Reading the interface of a minibinder against an Hpt domain

The target is an Hpt domain-containing protein from an unclassified Halobacteriovorax, possibly just one domain of it, and the binder is a 69-residue minibinder. Every structure and outcome here is a model's prediction, not an experimental result.

Target sequence: MIFVKADIDPELVSLIPDFIKYTLLDYEKLSSFYKLNDIGGMSSVCHTILGSAKSYGFFQLDQIVFNLQKALKDGDEDSLQKWFETLSRYAEFLKEQYC

Starting design: SEERRRIYKRFGRLAYRLAKEKGLEPGPSGSEADRARFHLLMEKVTRLIDEGVDSEEAIREAVEEFLSQ

Backbone model:
Amino acid sequence: MIFVKADIDPELVSLIPDFIKYTLLDYEKLSSFYKLNDIGGMSSVCHTILGSAKSYGFFQLDQIVFNLQKALKDGDEDSLQKWFETLSRYAEFLKEQYC
Amino acid sequence: SEERRRIYKRFGRLAYRLAKEKGLEPGPSGSEADRARFHLLMEKVTRLIDEGVDSEEAIREAVEEFLSQ
């Protein structure tokens, strides 16, 4: 996946710093659950991230986390690894672009 | 789809405007419960639009429900 900047509504620009902060904190929780192989914890964090990504125009984030959650539900370890690695690279992209 | 993306962004913009009109703090919440509730309302809006409900009405109702606690 080639990462592109979010499609942010100009009216919401002032909210993006907090959104990025909470998204990266959620990523760290998800990373911790991944290392522990805690499927329920990962699923819960995925649900939290999916709550607002679309409304702020972060459609790639939404797609990555949706696929990660699907891999968790399907018990697909190869997809889980793929999408977690993709999310990790996306988290670095967020740090570069918005931090 | 592009139409769906417009609906999602419109939901976010309307939530922001209505929160400001009501004197509430607009923006992302640190509360996991609030973020999860926002997600469920977004899914409800999407379902209502697929069922033929007017998109403006569905979005407004869901945003007002979210802001009312």

The binder starts with two helices against the target. On helix 1, R5, Y8 and K9 gather around target F59, Y16 rests on target L12 and L15, and K9, R13 and R17 form salt bridges with target D7, D9 and E11, respectively. Loop residue P28 meets target D18, F19 and Y56. On helix 2, E32 and R35 pair with target K29 and D26, while F38 and H39 lie along the target stretch from H47 to S55. Each mutant is made from the running best and compared with it.

1. Q: After Y16→I and E32→I, how well does this binder bind? A: Less well, by prediction, and it can no longer be placed reliably. Isoleucine may not replace the broad ring that Y16 lays on target L12 and L15. Losing E32 relieves a like-charge pairing with target D26 but sacrifices the salt bridge to target K29. Either change could be responsible.

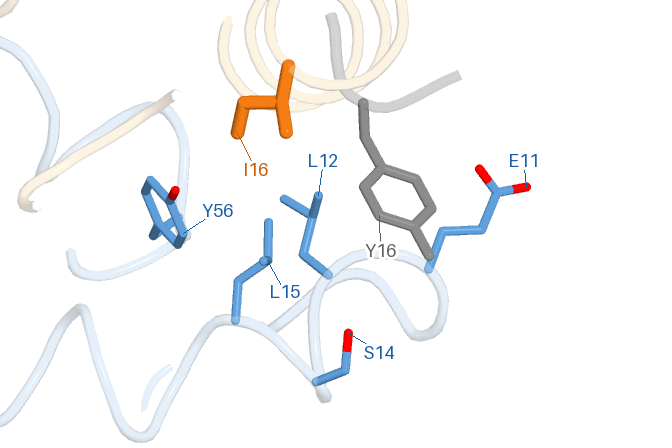
Y16→I near target L12 and L15, with the old side chain gray, the new one orange and target residues blue. Here and below, any dashes link polar atoms that lie close in one sampled model; the discussion ignores those that don't recur across predictions.

2. Q: Would I regret ordering G30→I, R35→E and F38→I? A: Probably; predicted binding gets far worse, with no dependable pose. The charge reversal at 35 turns a salt bridge with target D26 into likely repulsion. The mutant also loses the ring lying over target G51, S52 and S55, and adds bulk where G30 grazes target Y22.

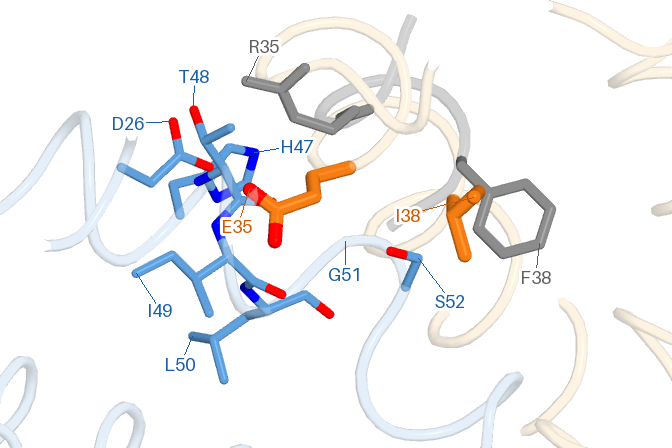
R35→E and F38→I laid onto the earlier pose, near target D26, G51 and S52.

3. Q: Do R5→I and G12→N do anything to binding? A: Yes, they are predicted to weaken it greatly, leaving the placement uncertain. R5 loses the long side chain that rests on target F59. G12 just brushes target L12 and S55, and its lack of a side chain may be what lets helix 1 approach so closely.

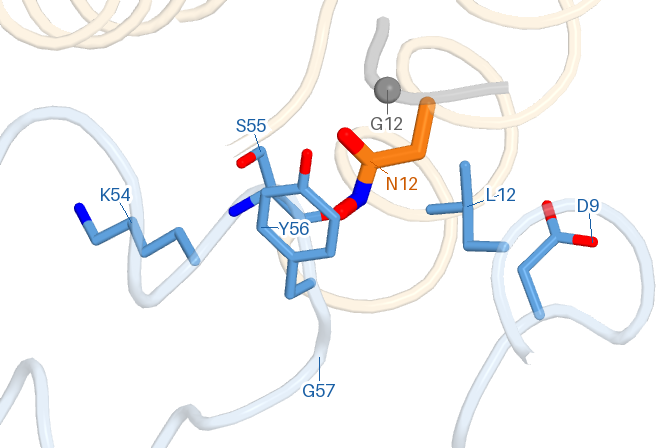
G12→N near target L12, S55 and Y56.

4. Q: With E2→R and S55→A, how well does the binder bind? A: Probably far better, and this becomes the running best. Neither position touches the target steadily, before or after, so their contacts do not explain the gain. The pose shifts, however: binder P26 and F38 now meet target L15, and R35 pairs with target D18. Binder E32 is no longer beside the like-charged target D26, while Y8 leaves target F59 and P28 leaves target F19.

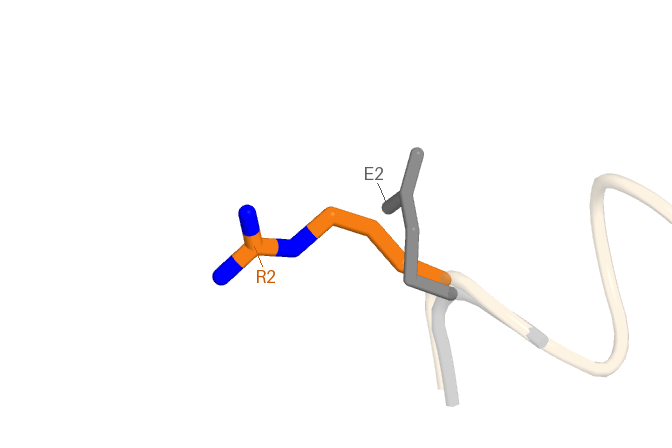
E2→R, with no target residue close enough to be drawn.

5. Q: Are K9→V and R13→H changes I'd regret ordering? A: Probably; modelled binding falls sharply and no pose is trustworthy. In the running best, K9 makes a salt bridge and a backbone hydrogen bond with target D7 and touches target D9 and F59, while R13 pairs with target D9. Valine and the mostly neutral histidine likely lack the reach and charge this acidic loop favors.

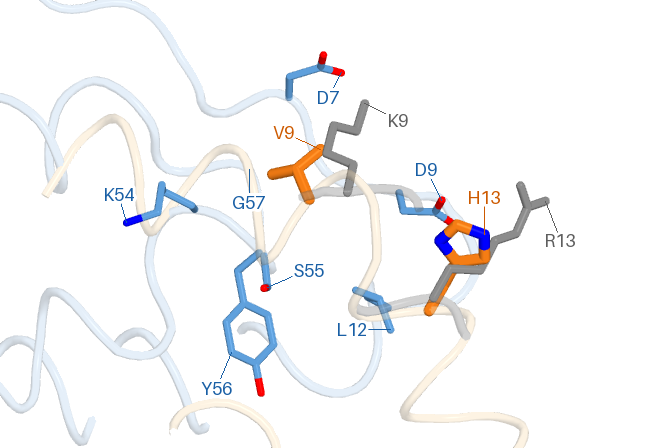
K9→V and R13→H laid onto the earlier pose, near target D7 and D9.

6. Q: Do Y8→E and R13→N affect binding at all? A: Yes, the prediction is much weaker binding, without a clear placement. Glutamate could in principle pair with target K54, but it gives up the ring that Y8 rests against that lysine. Asparagine cannot keep R13's salt bridge to target D9, a plausible cost shared with the previous mutant.

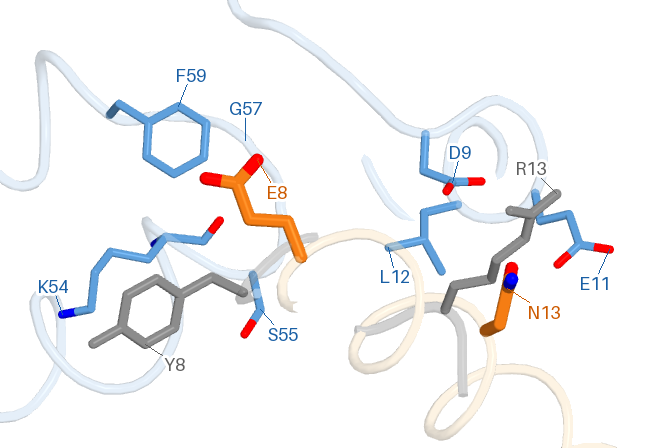
Y8→E and R13→N laid onto the earlier pose, near target D9, E11 and K54.

7. Q: After G12→L and D50→E, how well does it bind? A: Probably far less well, and the pose becomes unreliable. D50 only grazes target K54, and glutamate keeps its charge, so suspicion falls on the glycine facing target L12 and S55. Both a polar and a hydrophobic replacement have now appeared in much poorer mutants, suggesting a lack of room, though neither is tested alone.

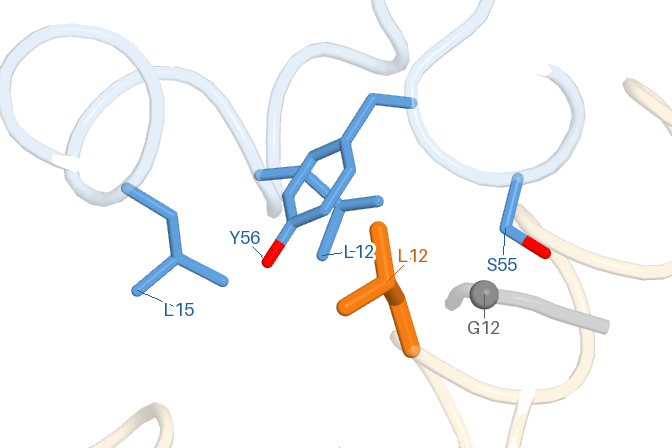
G12→L laid onto the earlier pose, near target L12, L15 and S55.

8. Q: Would I regret ordering K9→I with T46→V? A: Probably; computed binding is far worse, with the placement in doubt. Isoleucine is hydrophobic enough to suit target F59 but offers target D7 no charge. Valine copies the shape of T46 without the hydroxyl that presumably makes its hydrogen bond to the backbone of target G51.

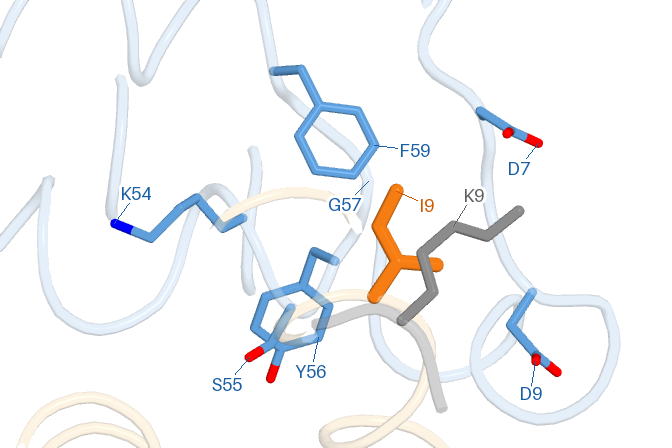
K9→I laid onto the earlier pose, near target D7, D9 and F59.

9. Q: Do K9→D and R17→E make any difference to binding? A: Yes, they are expected to weaken it severely, and no credible pose remains. Both salt-bridge partners of target D7 and E11 become acids, which would likely repel this patch. Each replacement of K9, always with a second change, has removed its positive charge and fared badly.

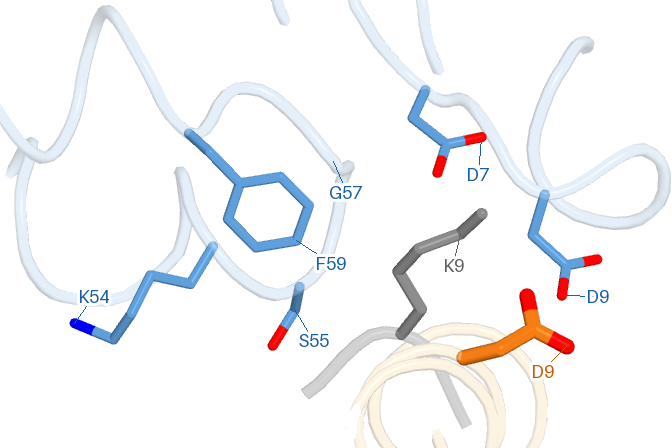
K9→D laid onto the earlier pose, near target D7, D9 and F59.

10. Q: Following R5→E and P28→S, how well does the binder bind? A: Probably much less well, with no settled placement. As in mutant 3, target F59 loses its arginine neighbor, and the new acid may suit this acidic region poorly. P28 only skims target S14 and D18, but serine could loosen a loop that proline stiffens.

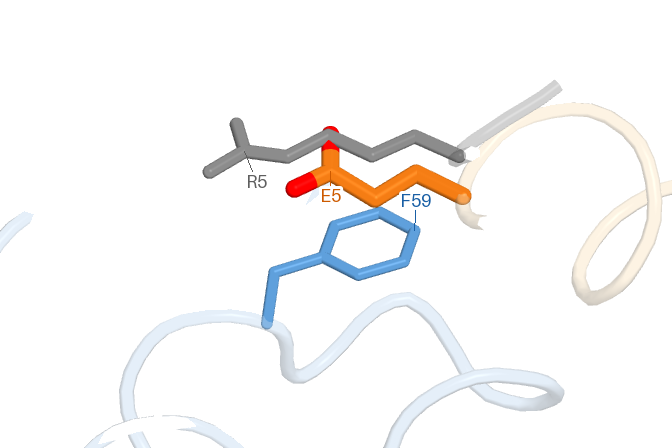
R5→E laid onto the earlier pose, near target F59.

11. Q: Is G27→W with M42→N an order I'd regret? A: Probably; predicted binding drops steeply. M42 lies against target S55 and Y56, whereas the shorter, polar asparagine only grazes target G51, K54 and S55. Tryptophan, for all its size, merely brushes target L15, as glycine does. The pose shifts, bringing binder P28, R35 and H39 onto target Y56, T48 and H47, but undoing the R35 salt bridge to target D18 and the contacts of F38 with target L15 and R13 with target D9.

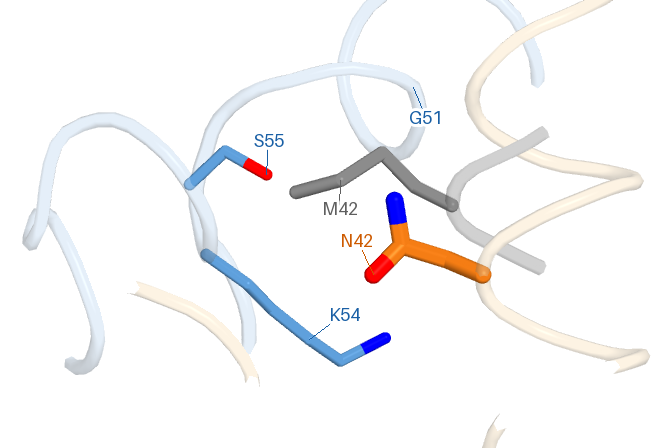
M42→N near target G51, K54 and S55, with the old binder laid onto the new pose.

12. Q: Do G27→N and R47→L do anything to binding? A: Yes, they weaken it greatly in the prediction, and the binder cannot be placed with assurance. G27 makes only glancing contact with target L15 and D18, as R47 does with target H47, so lost contacts explain little. The loop may depend on backbone shapes that glycine adopts most easily.

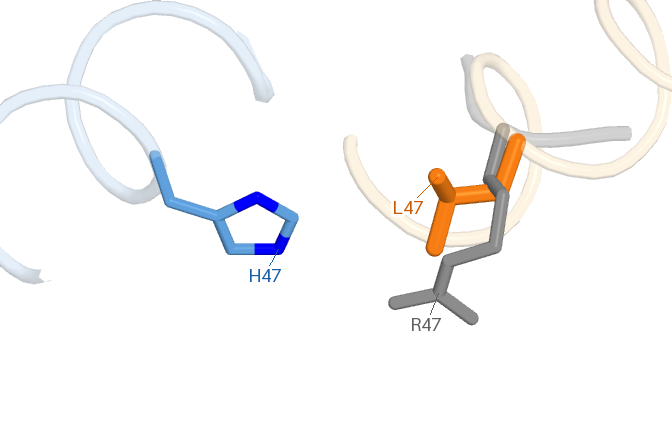
R47→L laid onto the earlier pose, near target H47.

13. Q: After E43→Q, R47→F and A58→D, how well does it bind? A: Probably far better, making this the running best. Where arginine only skims target H47, phenylalanine rests on target H47, L50 and G51; a flat ring suits the exposed backbone at a glycine. Q43 keeps the contact with target G51, and position 58 stays off the interface. Binder Y8 regains target F59, while K9 loses its backbone hydrogen bond to target D7. F47 is the likeliest contributor, but no mutant isolates it.

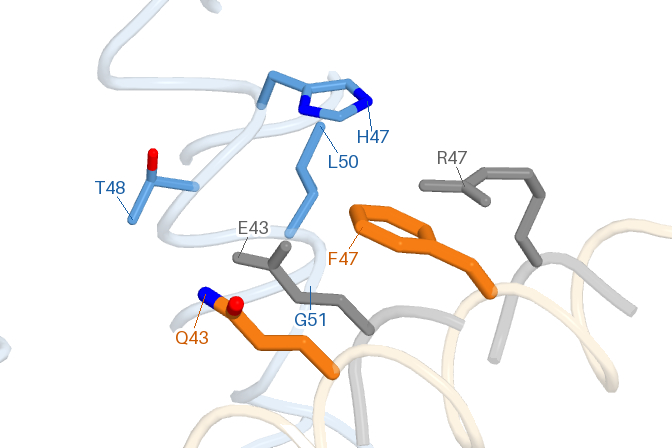
R47→F and E43→Q near target H47, L50 and G51.

14. Q: Would I regret ordering S29→D, E57→D and S68→A? A: Not really; predicted binding is about unchanged, and the running best stays. None of these positions, one in the loop and two in helix 3, touches the target steadily with either side chain.

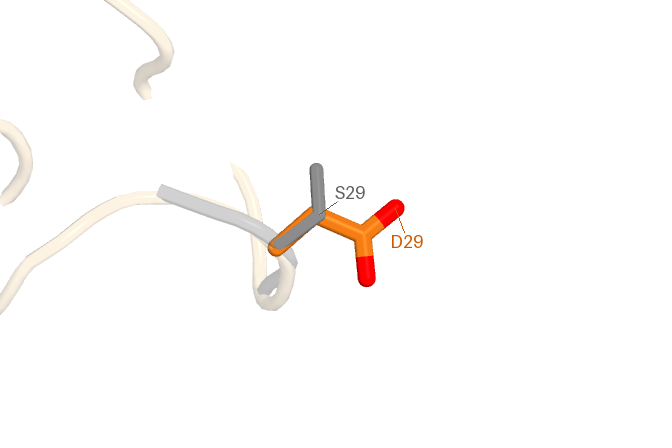
S29→D, with no target residue close enough to be drawn.

15. Q: Do A19→I, K20→R and G27→L affect binding? A: Yes, they are predicted to weaken it. Positions 19 and 20 on helix 1 have no lasting target contact either way. G27 brushes target L15, whereas leucine settles against target S14 and binder P28 loses that same serine. The new contact seems to displace an old one.

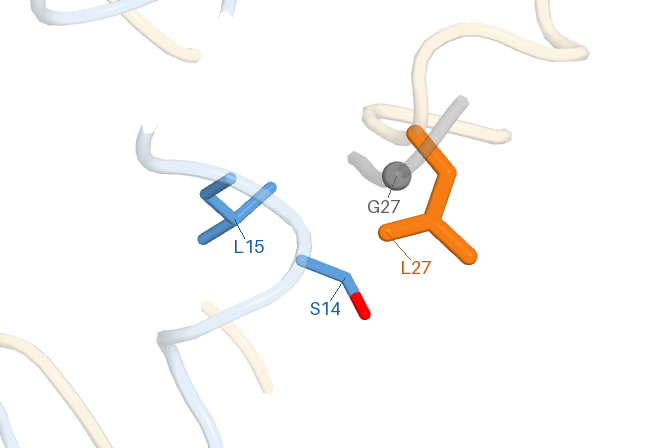
G27→L near target S14 and L15.

16. Q: With G27→L, S29→D and S68→A, how well does the binder bind? A: Probably less well. Leucine only grazes target S14 here, yet P28 again loses it. The other two changes remain off the interface and belong to the neutral mutant 14, which points toward the leucine.

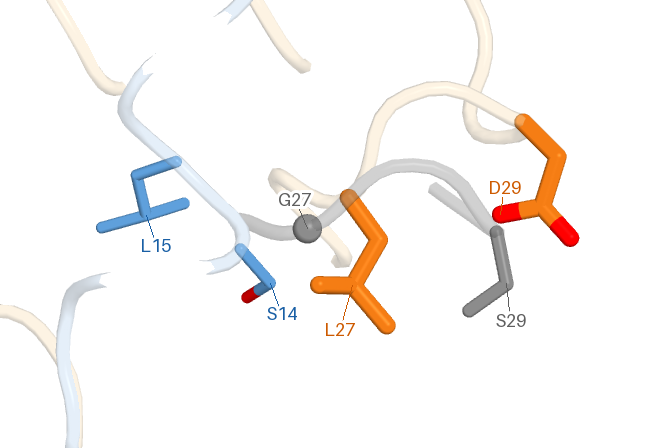
G27→L and S29→D near target S14 and L15.

17. Q: Are G27→L and E51→D changes I'd regret ordering? A: Probably; modelled binding gets worse. Binder position 51 has no steady target contact with either acid. L27 takes over target S14 from P28, and binder R35 now sits near the like-charged target K21, which may add a penalty.

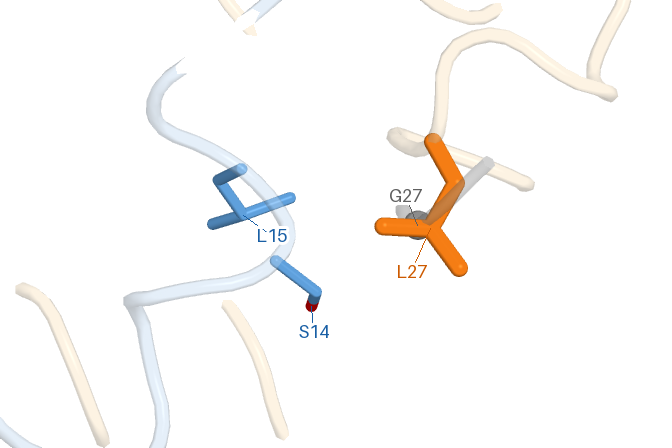
G27→L beside target S14 and L15.

18. Q: Do E21→A and G27→L change binding at all? A: Yes, computed binding weakens. Binder position 21 stays clear of the target, and L27 only skims target S14 and L15. P28 again leaves target S14, and R35 approaches target K21. The same loss with differing companion changes makes G27→L the probable cause.

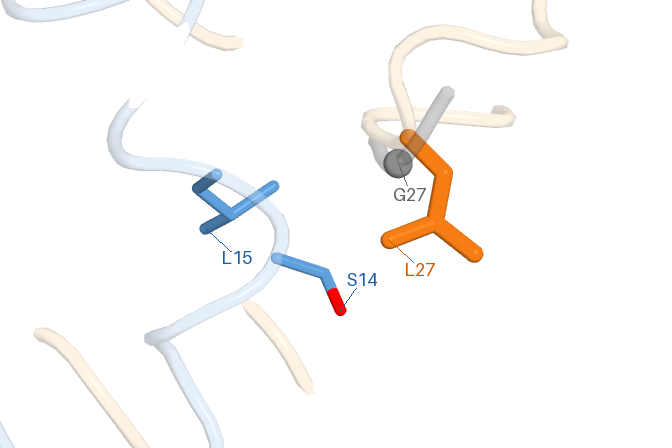
G27→L with neighboring target residues S14 and L15.

The overall best is mutant 13, which carries E2→R, S55→A, E43→Q, R47→F and A58→D. It is predicted to bind far better than the start, and its modelled interface is confident.

Final design: SRERRRIYKRFGRLAYRLAKEKGLEPGPSGSEADRARFHLLMQKVTFLIDEGVDAEEDIREAVEEFLSQ

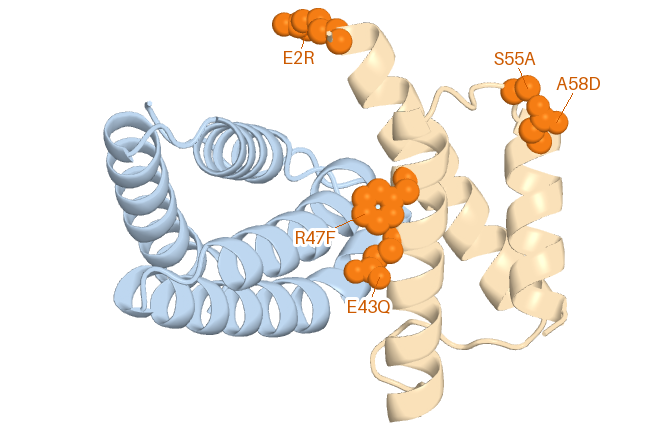
The whole final complex, with the target pale blue, the binder pale orange and side chains that differ from the start as orange spheres.

What does this target want? Since changes always come in groups, the case for any single position is an inference. On helix 1, the predictions favor long, positive side chains at 9, 13 and 17, facing target D7, D9 and E11. They also favor R5 and Y8 against target F59, tyrosine at 16 over target L12 and L15, and glycine at 12, where room looks scarce.

In the loop, they favor glycine at 27 between P26 and P28, which touch target L15 and S14. On helix 2, they favor hydrophobic F38 on target L15 and M42 on target S55 and Y56, a hydroxyl at 46 to hydrogen bond with target G51 and S55, and an aromatic ring at 47 over target H47, L50 and G51, with Q43 alongside. Binder R35 and D50 supply opposite charges to target D18 and K54.

The predictions argue against neutral or acidic replacements facing the target's acidic patch, side chains at binder positions 12 or 27, and trimming the large residues that cover its hydrophobic spots.